# Fitting a helical minibinder to a Bifidobacterium M23 peptidase

How do you cover exposed greasy side chains when charges and backbone polar groups sit right beside them? That was the problem at this site on an M23 family metallopeptidase from Bifidobacterium. All structures and binding effects here came from computation, not measurement.

Target sequence: MQISDIRNSNTSNSAADRQCRTRMVLPVADAHISKPFDPPSVRWATGHRGVDITAETGAVLIAPDDGVISFNGTVAGKDVISIKHADGLTSTFEPAHSDLETGAPVFRGKPFGVADGSSDHCLDFCVHWGVMDAYDDYLDPSTLILPRTIALKPVQVGD

Starting binder, 63 residues: SKAEKEKLAKEFFAYLKDLKKELEEAERQAGPKQKKQVKQFREFINRQESKTEKEFKEFMKKN

At the start, binder A9, F12, T52, F56 and F59 surrounded W44 on a target loop. The binder's second helix also ran past target R43 and D136 and reached a strand surface bearing F71 and V75.

## The tryptophan loop and its charged neighbours

Step 1 changed the binder's F to N at position 44 and F to A at position 56. So here's the deal: this variant was predicted to bind worse than the starting design. In helix 2, F44 had rested on target M132 and D136, and F56 on target W44. The variant had no reliable pose, but losing large nonpolar surfaces at both spots was a plausible cause.

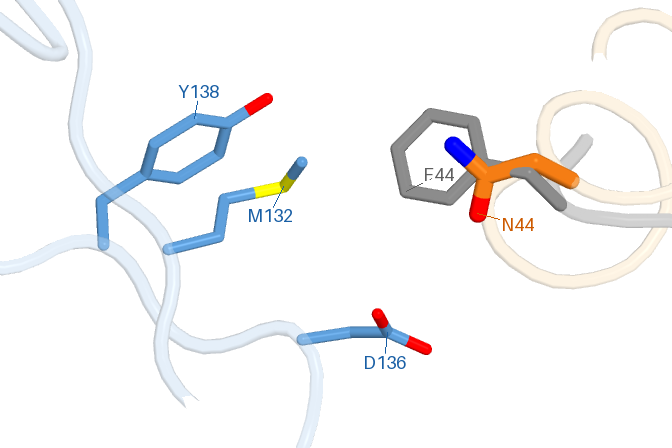
F to N at position 44 near target M132, D136 and Y138, with the old side chain gray, the new one orange and target residues blue. Only one of the repeated predictions is pictured each time, with dashes for its possible hydrogen bonds; the discussion ignores those that don't recur across predictions.

Step 2 tried A to D at position 9, F to D at position 12 and F to L at position 41. Assuming these mutations, the complex was expected to be less stable. Binder A9 and F12 had lain against target W44, and binder F41 against target F71 and V75. The new arrangement was uncertain, though crowding carboxylates beside an indole may have cost too much in lost hydration.

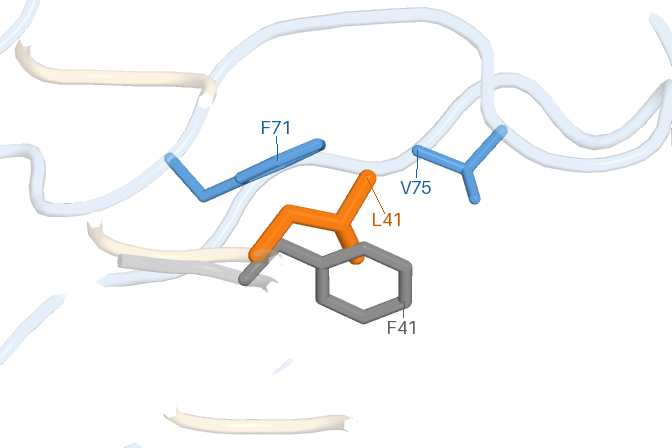
F to L at position 41, laid onto the earlier design's pose, with target F71 and V75.

Following step 3, L to A at position 8 and E to K at position 55, the binder was predicted to bind more weakly. Its L8 had touched target A45, while E55 had formed a salt bridge with target R43. No dependable pose emerged, but lysine would be expected to turn that attraction into repulsion.

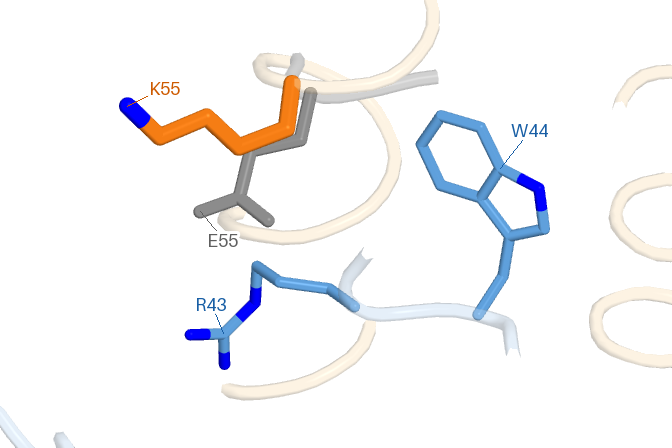
E to K at position 55, with target R43 and W44.

In step 4, introducing F to E at position 12, F to I at position 41 and F to W at position 59 left predicted affinity about the same. Binder E12 and W59 still met target W44, and I41 still covered target F71 and V75. Binder Q40 gained a hydrogen bond to the backbone of target S70, while Q48 lost one to that of target D136. Apparently neither position 12 nor 41 strictly needed a ring. The starting design remained the running best.

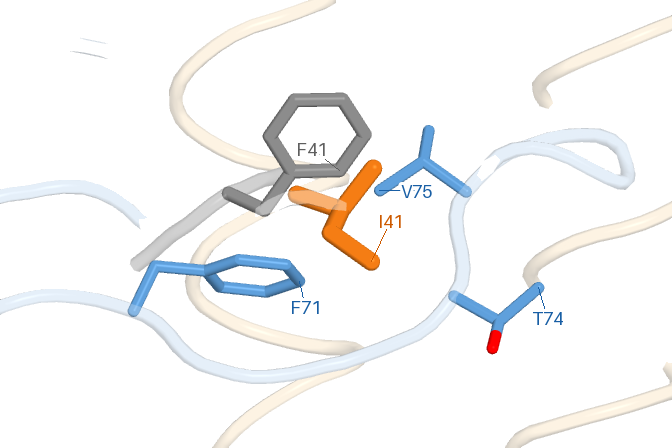
F to I at position 41, with target F71, T74 and V75.

Step 5 combined F to L at position 12, Q to N at position 48 and F to Y at position 59. The upshot was worse predicted binding. Both phenylalanines had flanked target W44, and binder Q48 had hydrogen-bonded to target R43 and the D136 backbone. Asparagine, a carbon shorter, might have fallen short of those partners, but the variant's placement was too uncertain to tell.

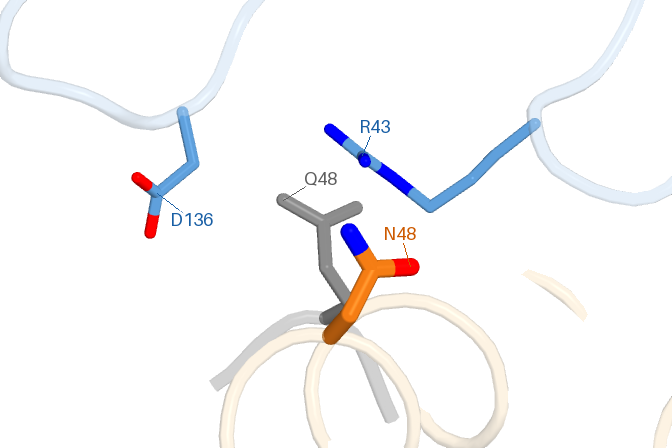
Q to N at position 48, with target R43 and D136.

Step 6 made K to L at position 33, R to T at position 47 and E to F at position 55. With these in place, the complex was computed to be less stable. The original helix 2 residues had formed salt bridges with target E101, D136 and R43, respectively. Neutral replacements could not supply those pairings, a reasonable explanation even without a trustworthy structure.

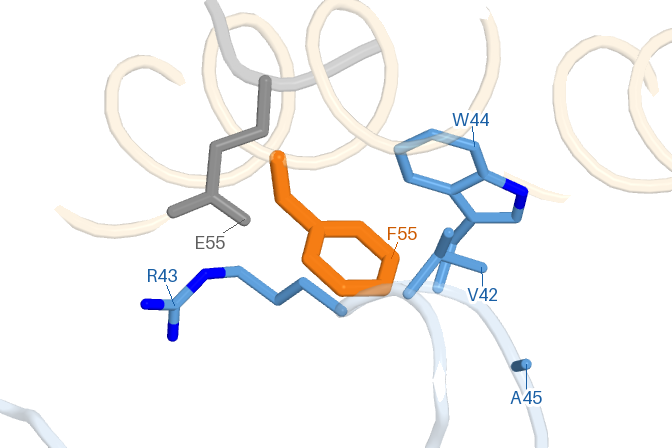
E to F at position 55, laid onto the earlier design's pose, with target V42, R43, W44 and A45.

## Between the loop and the strand surface

After step 7, L to Q at position 8 and F to V at position 41, the binder was predicted to bind more strongly. Where L8 had leaned on target A45, Q8 only grazed W44 and A45. Binder V41 kept the contacts with target F71 and V75, and Q40 gained a hydrogen bond to the target's S70 backbone. A smaller hydrophobe may have let helix 2 settle differently, but that bond had also appeared in step 4, so the contacts did not fully explain the gain. This became the running best.

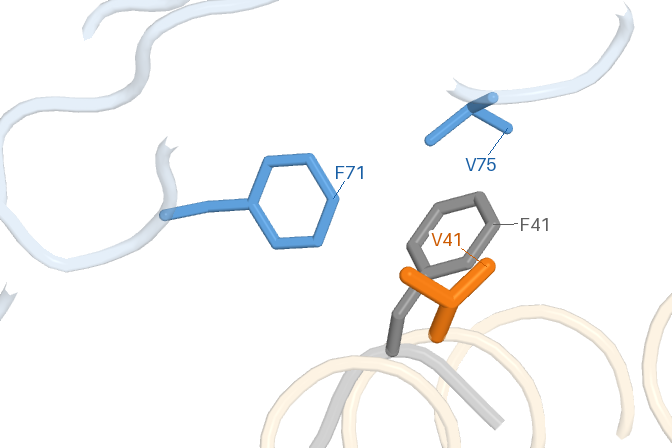
F to V at position 41, with target F71 and V75.

In step 8, introducing V to T at position 41, R to L at position 47 and F to M at position 56 sharply lowered predicted affinity. The binder could not be placed with confidence. Possible costs included a hydroxyl facing target F71 and V75, the missing charge opposite target D136, and the loss of a ring against target W44.

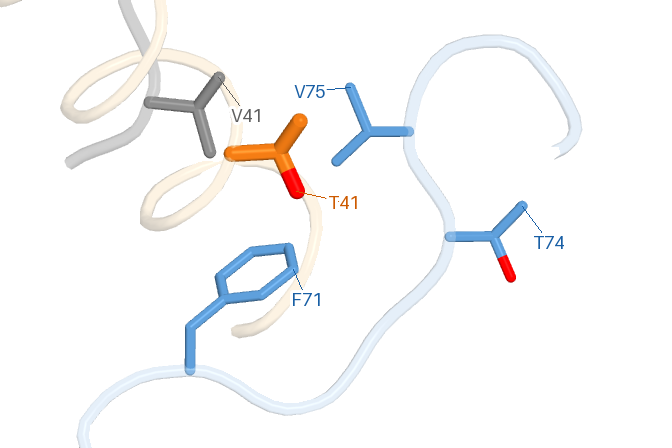
V to T at position 41, with target F71, T74 and V75.

Step 9 brought Q to D at position 8 and K to E at position 51. The verdict on this variant was worse predicted binding. Binder D8, like Q8, only skimmed the loop. Binder K51 had sat near the like charge of target R43, but it had also bonded to the target's Y135 backbone and paired with D137. E51 retained only the packing against R43, so the lysine's polar contacts may have been worth more than the repulsion cost.

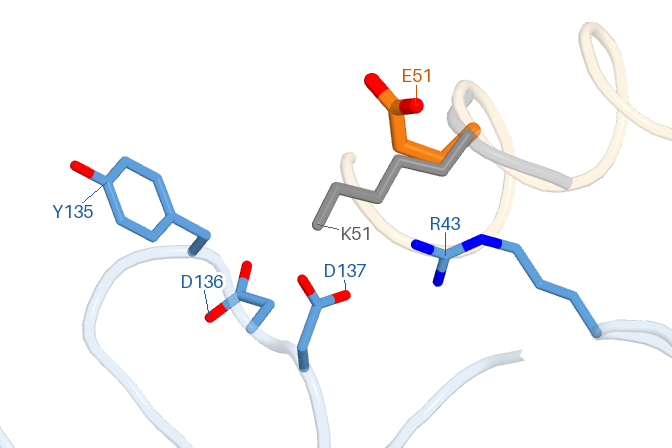
K to E at position 51, with target R43, Y135, D136 and D137.

Step 10 made F to N at position 12, E to D at position 22 and Q to Y at position 37. Given these mutations, the complex was expected to be far less stable. Binder F12 had contacted target W44, and E22 had brushed target A76. Binder Q37 had lain on target F71 while hydrogen-bonding to the N72 backbone, a job that a bulky tyrosine probably could not copy. No firm pose was available to check this.

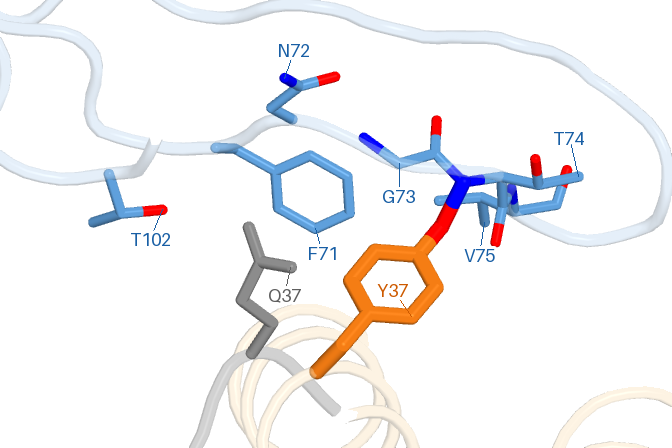
Q to Y at position 37, with target F71, N72 and T102 among the residues drawn.

Following step 11, K to F at position 5 and E to R at position 55, modelled binding was much weaker. Binder K5 had touched target V42, and E55 had paired with target R43. The new geometry was unresolved, but as in step 3, a positive charge facing that arginine was a likely liability.

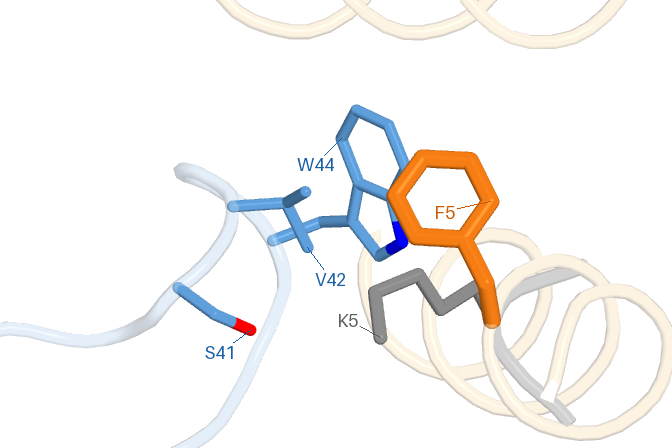
K to F at position 5, laid onto the earlier design's pose, with target S41, V42 and W44.

In step 12, introducing F to Y at position 12 and F to D at position 56 greatly reduced predicted affinity. Both original rings had pressed against target W44, and the variant found no convincing pose. Tyrosine preserved a ring, whereas aspartate replaced one with a small charged group, chemically the harsher change.

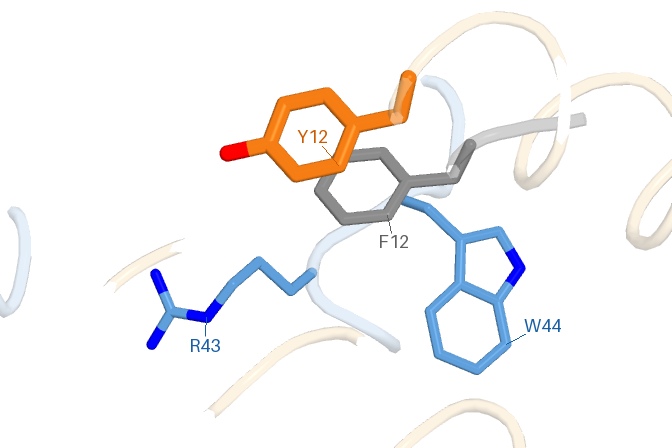
F to Y at position 12, with target R43 and W44.

## The strand surface and the interface rim

Step 13 combined K to L at position 5, A to Q at position 26 and F to Y at position 56. Here's the deal with this one: it was predicted to bind better. Binder A26 had made no lasting contact, but the longer Q26 hydrogen-bonded to the backbone of target T74 and A76. L5 gave up target V42 while keeping the backbone bond to target W44, and Y56 stayed against that tryptophan. The added reach from helix 1 plausibly helped, though it was not tested alone. All three mutations joined the running best.

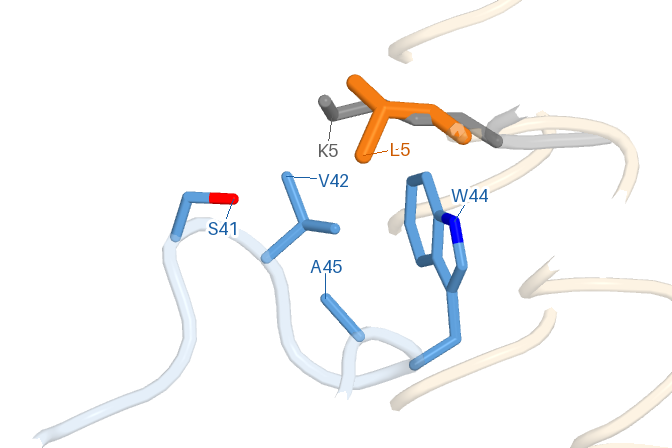
K to L at position 5, with target S41, V42, W44 and A45.

Step 14 made L to F at position 23 and V to M at position 41. Once the binder acquired these, the complex was predicted to be far more stable. Binder L23 had hardly reached target V75 and A76, whereas F23 sat against F71 and V75. Binder M41 kept target F71 but no longer covered V75. The ring and the flexible methionine seemed to share this hydrophobic patch between the helices.

Binder E22 also gained a hydrogen bond to the target's A76 backbone as Q26 lost its own, and binder Q48 gained one to target D136. This variant became the running best.

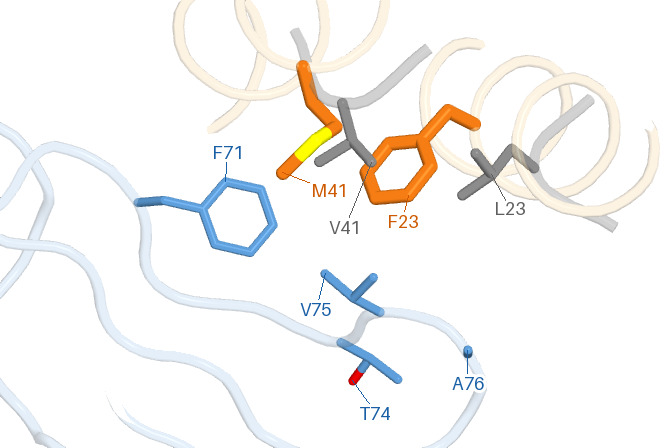
V to M at position 41 and L to F at position 23, with target F71, T74, V75 and A76.

Following step 15, Q to F at position 37, K to Y at position 51 and T to L at position 52, the binder was expected to bind far more weakly. Its F37 lay against target S70, T102 and G103, abandoning F71 and the N72 backbone bond. Y51 hydrogen-bonded to target D136 but lacked the lysine's salt bridge, by then also with D136, and its bond to target Y135. L52 still touched target W44. Extra bulk apparently did not repay the lost polar contacts.

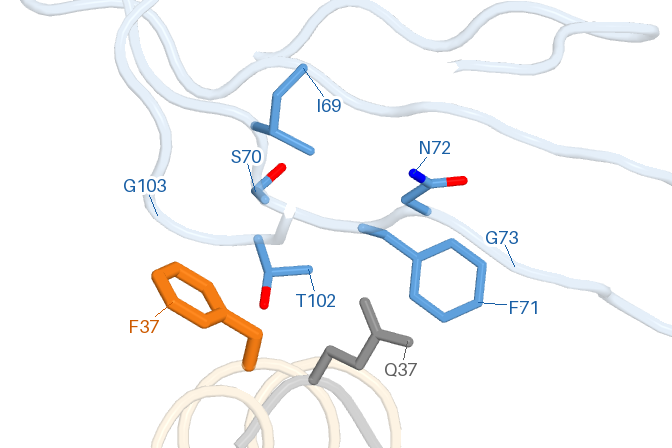
Q to F at position 37, with target S70, F71, N72, T102 and G103 among the residues drawn.

In step 16, introducing Q to K at position 34 and S to A at position 50 kept computed affinity roughly level. Neither original residue had engaged the target steadily, nor did A50. Binder K34 gained a hydrogen bond to the target's N72 backbone while Q48 lost its bond to target D136, perhaps an even trade. The running best stayed unchanged.

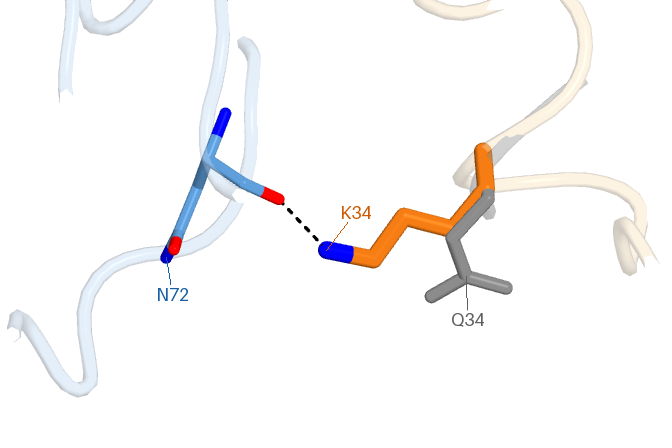
Q to K at position 34, with target N72.

Step 17 tried L to F at position 19 and E to L at position 22. The bottom line was far worse predicted binding. Binder F19 lay against target V75 and A76, which L19 had only brushed, but L22 lost the hydrogen bond to the A76 backbone. Binder F23 also left target F71, and Q26 and Q48 lost their bonds to target T74 and D136. Another ring may have crowded an already occupied patch.

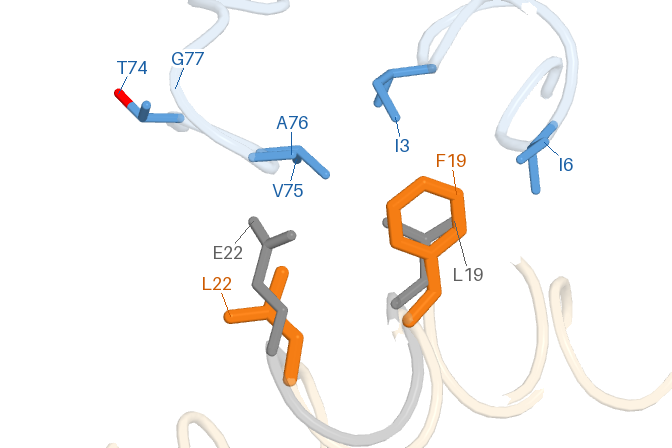
L to F at position 19 and E to L at position 22, with target T74, V75 and A76 among the residues drawn.

Step 18 paired F to Y at position 12 with Q to K at position 34. Assuming both mutations, the complex was predicted to be about as stable as before, and neither was kept. Binder Y12 held the contact with target W44, and K34 again bonded to the target's N72 backbone. This tolerance of tyrosine pointed to the aspartate as the likelier problem in step 12, although the background sequence differed.

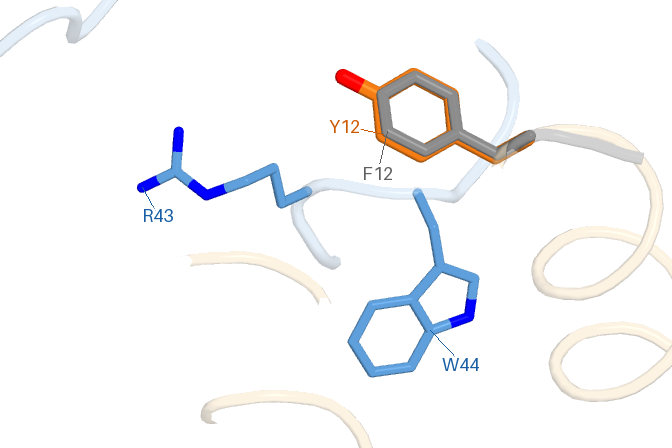
F to Y at position 12, with target R43 and W44.

## The whole interface

The best design overall came from step 14 and was predicted to bind far better than the start. It differed from the starting binder by carrying L5, Q8, F23, Q26, M41 and Y56.

Final sequence: SKAELEKQAKEFFAYLKDLKKEFEEQERQAGPKQKKQVKQMREFINRQESKTEKEYKEFMKKN

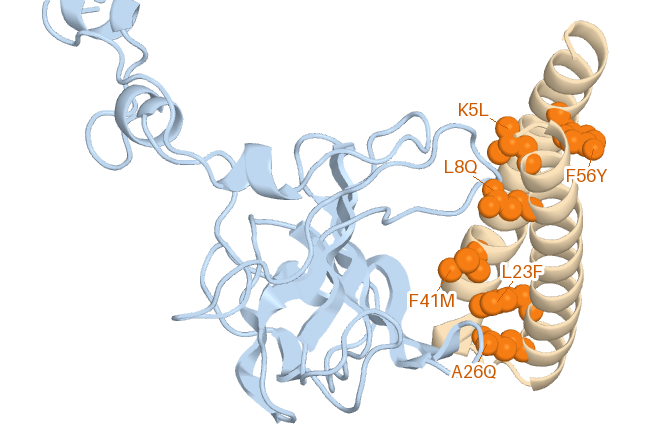
The final complex, with the target pale blue, the binder pale orange and side chains that differ from the start as orange spheres.

The predictions favored enclosing target W44 with a small A9 and rings at binder positions 12, 56 and 59, with some latitude at 12. Over target F71 and V75 they favored binder F23 together with M41, bordered by E22, Q26 and Q37 hydrogen-bonding to the target backbone. They also favored keeping the polar partners along helix 2: E55 for target R43, R47 and K51 for target D136, Q48 between those two target residues, and K33 for target E101.

Since mutations came in groups, individual blame remained an inference. Still, the predictions argued against a positive charge at binder position 55, losing the ring at 44 or 56, aromatics at 37, and trading established polar contacts for hydrophobic bulk.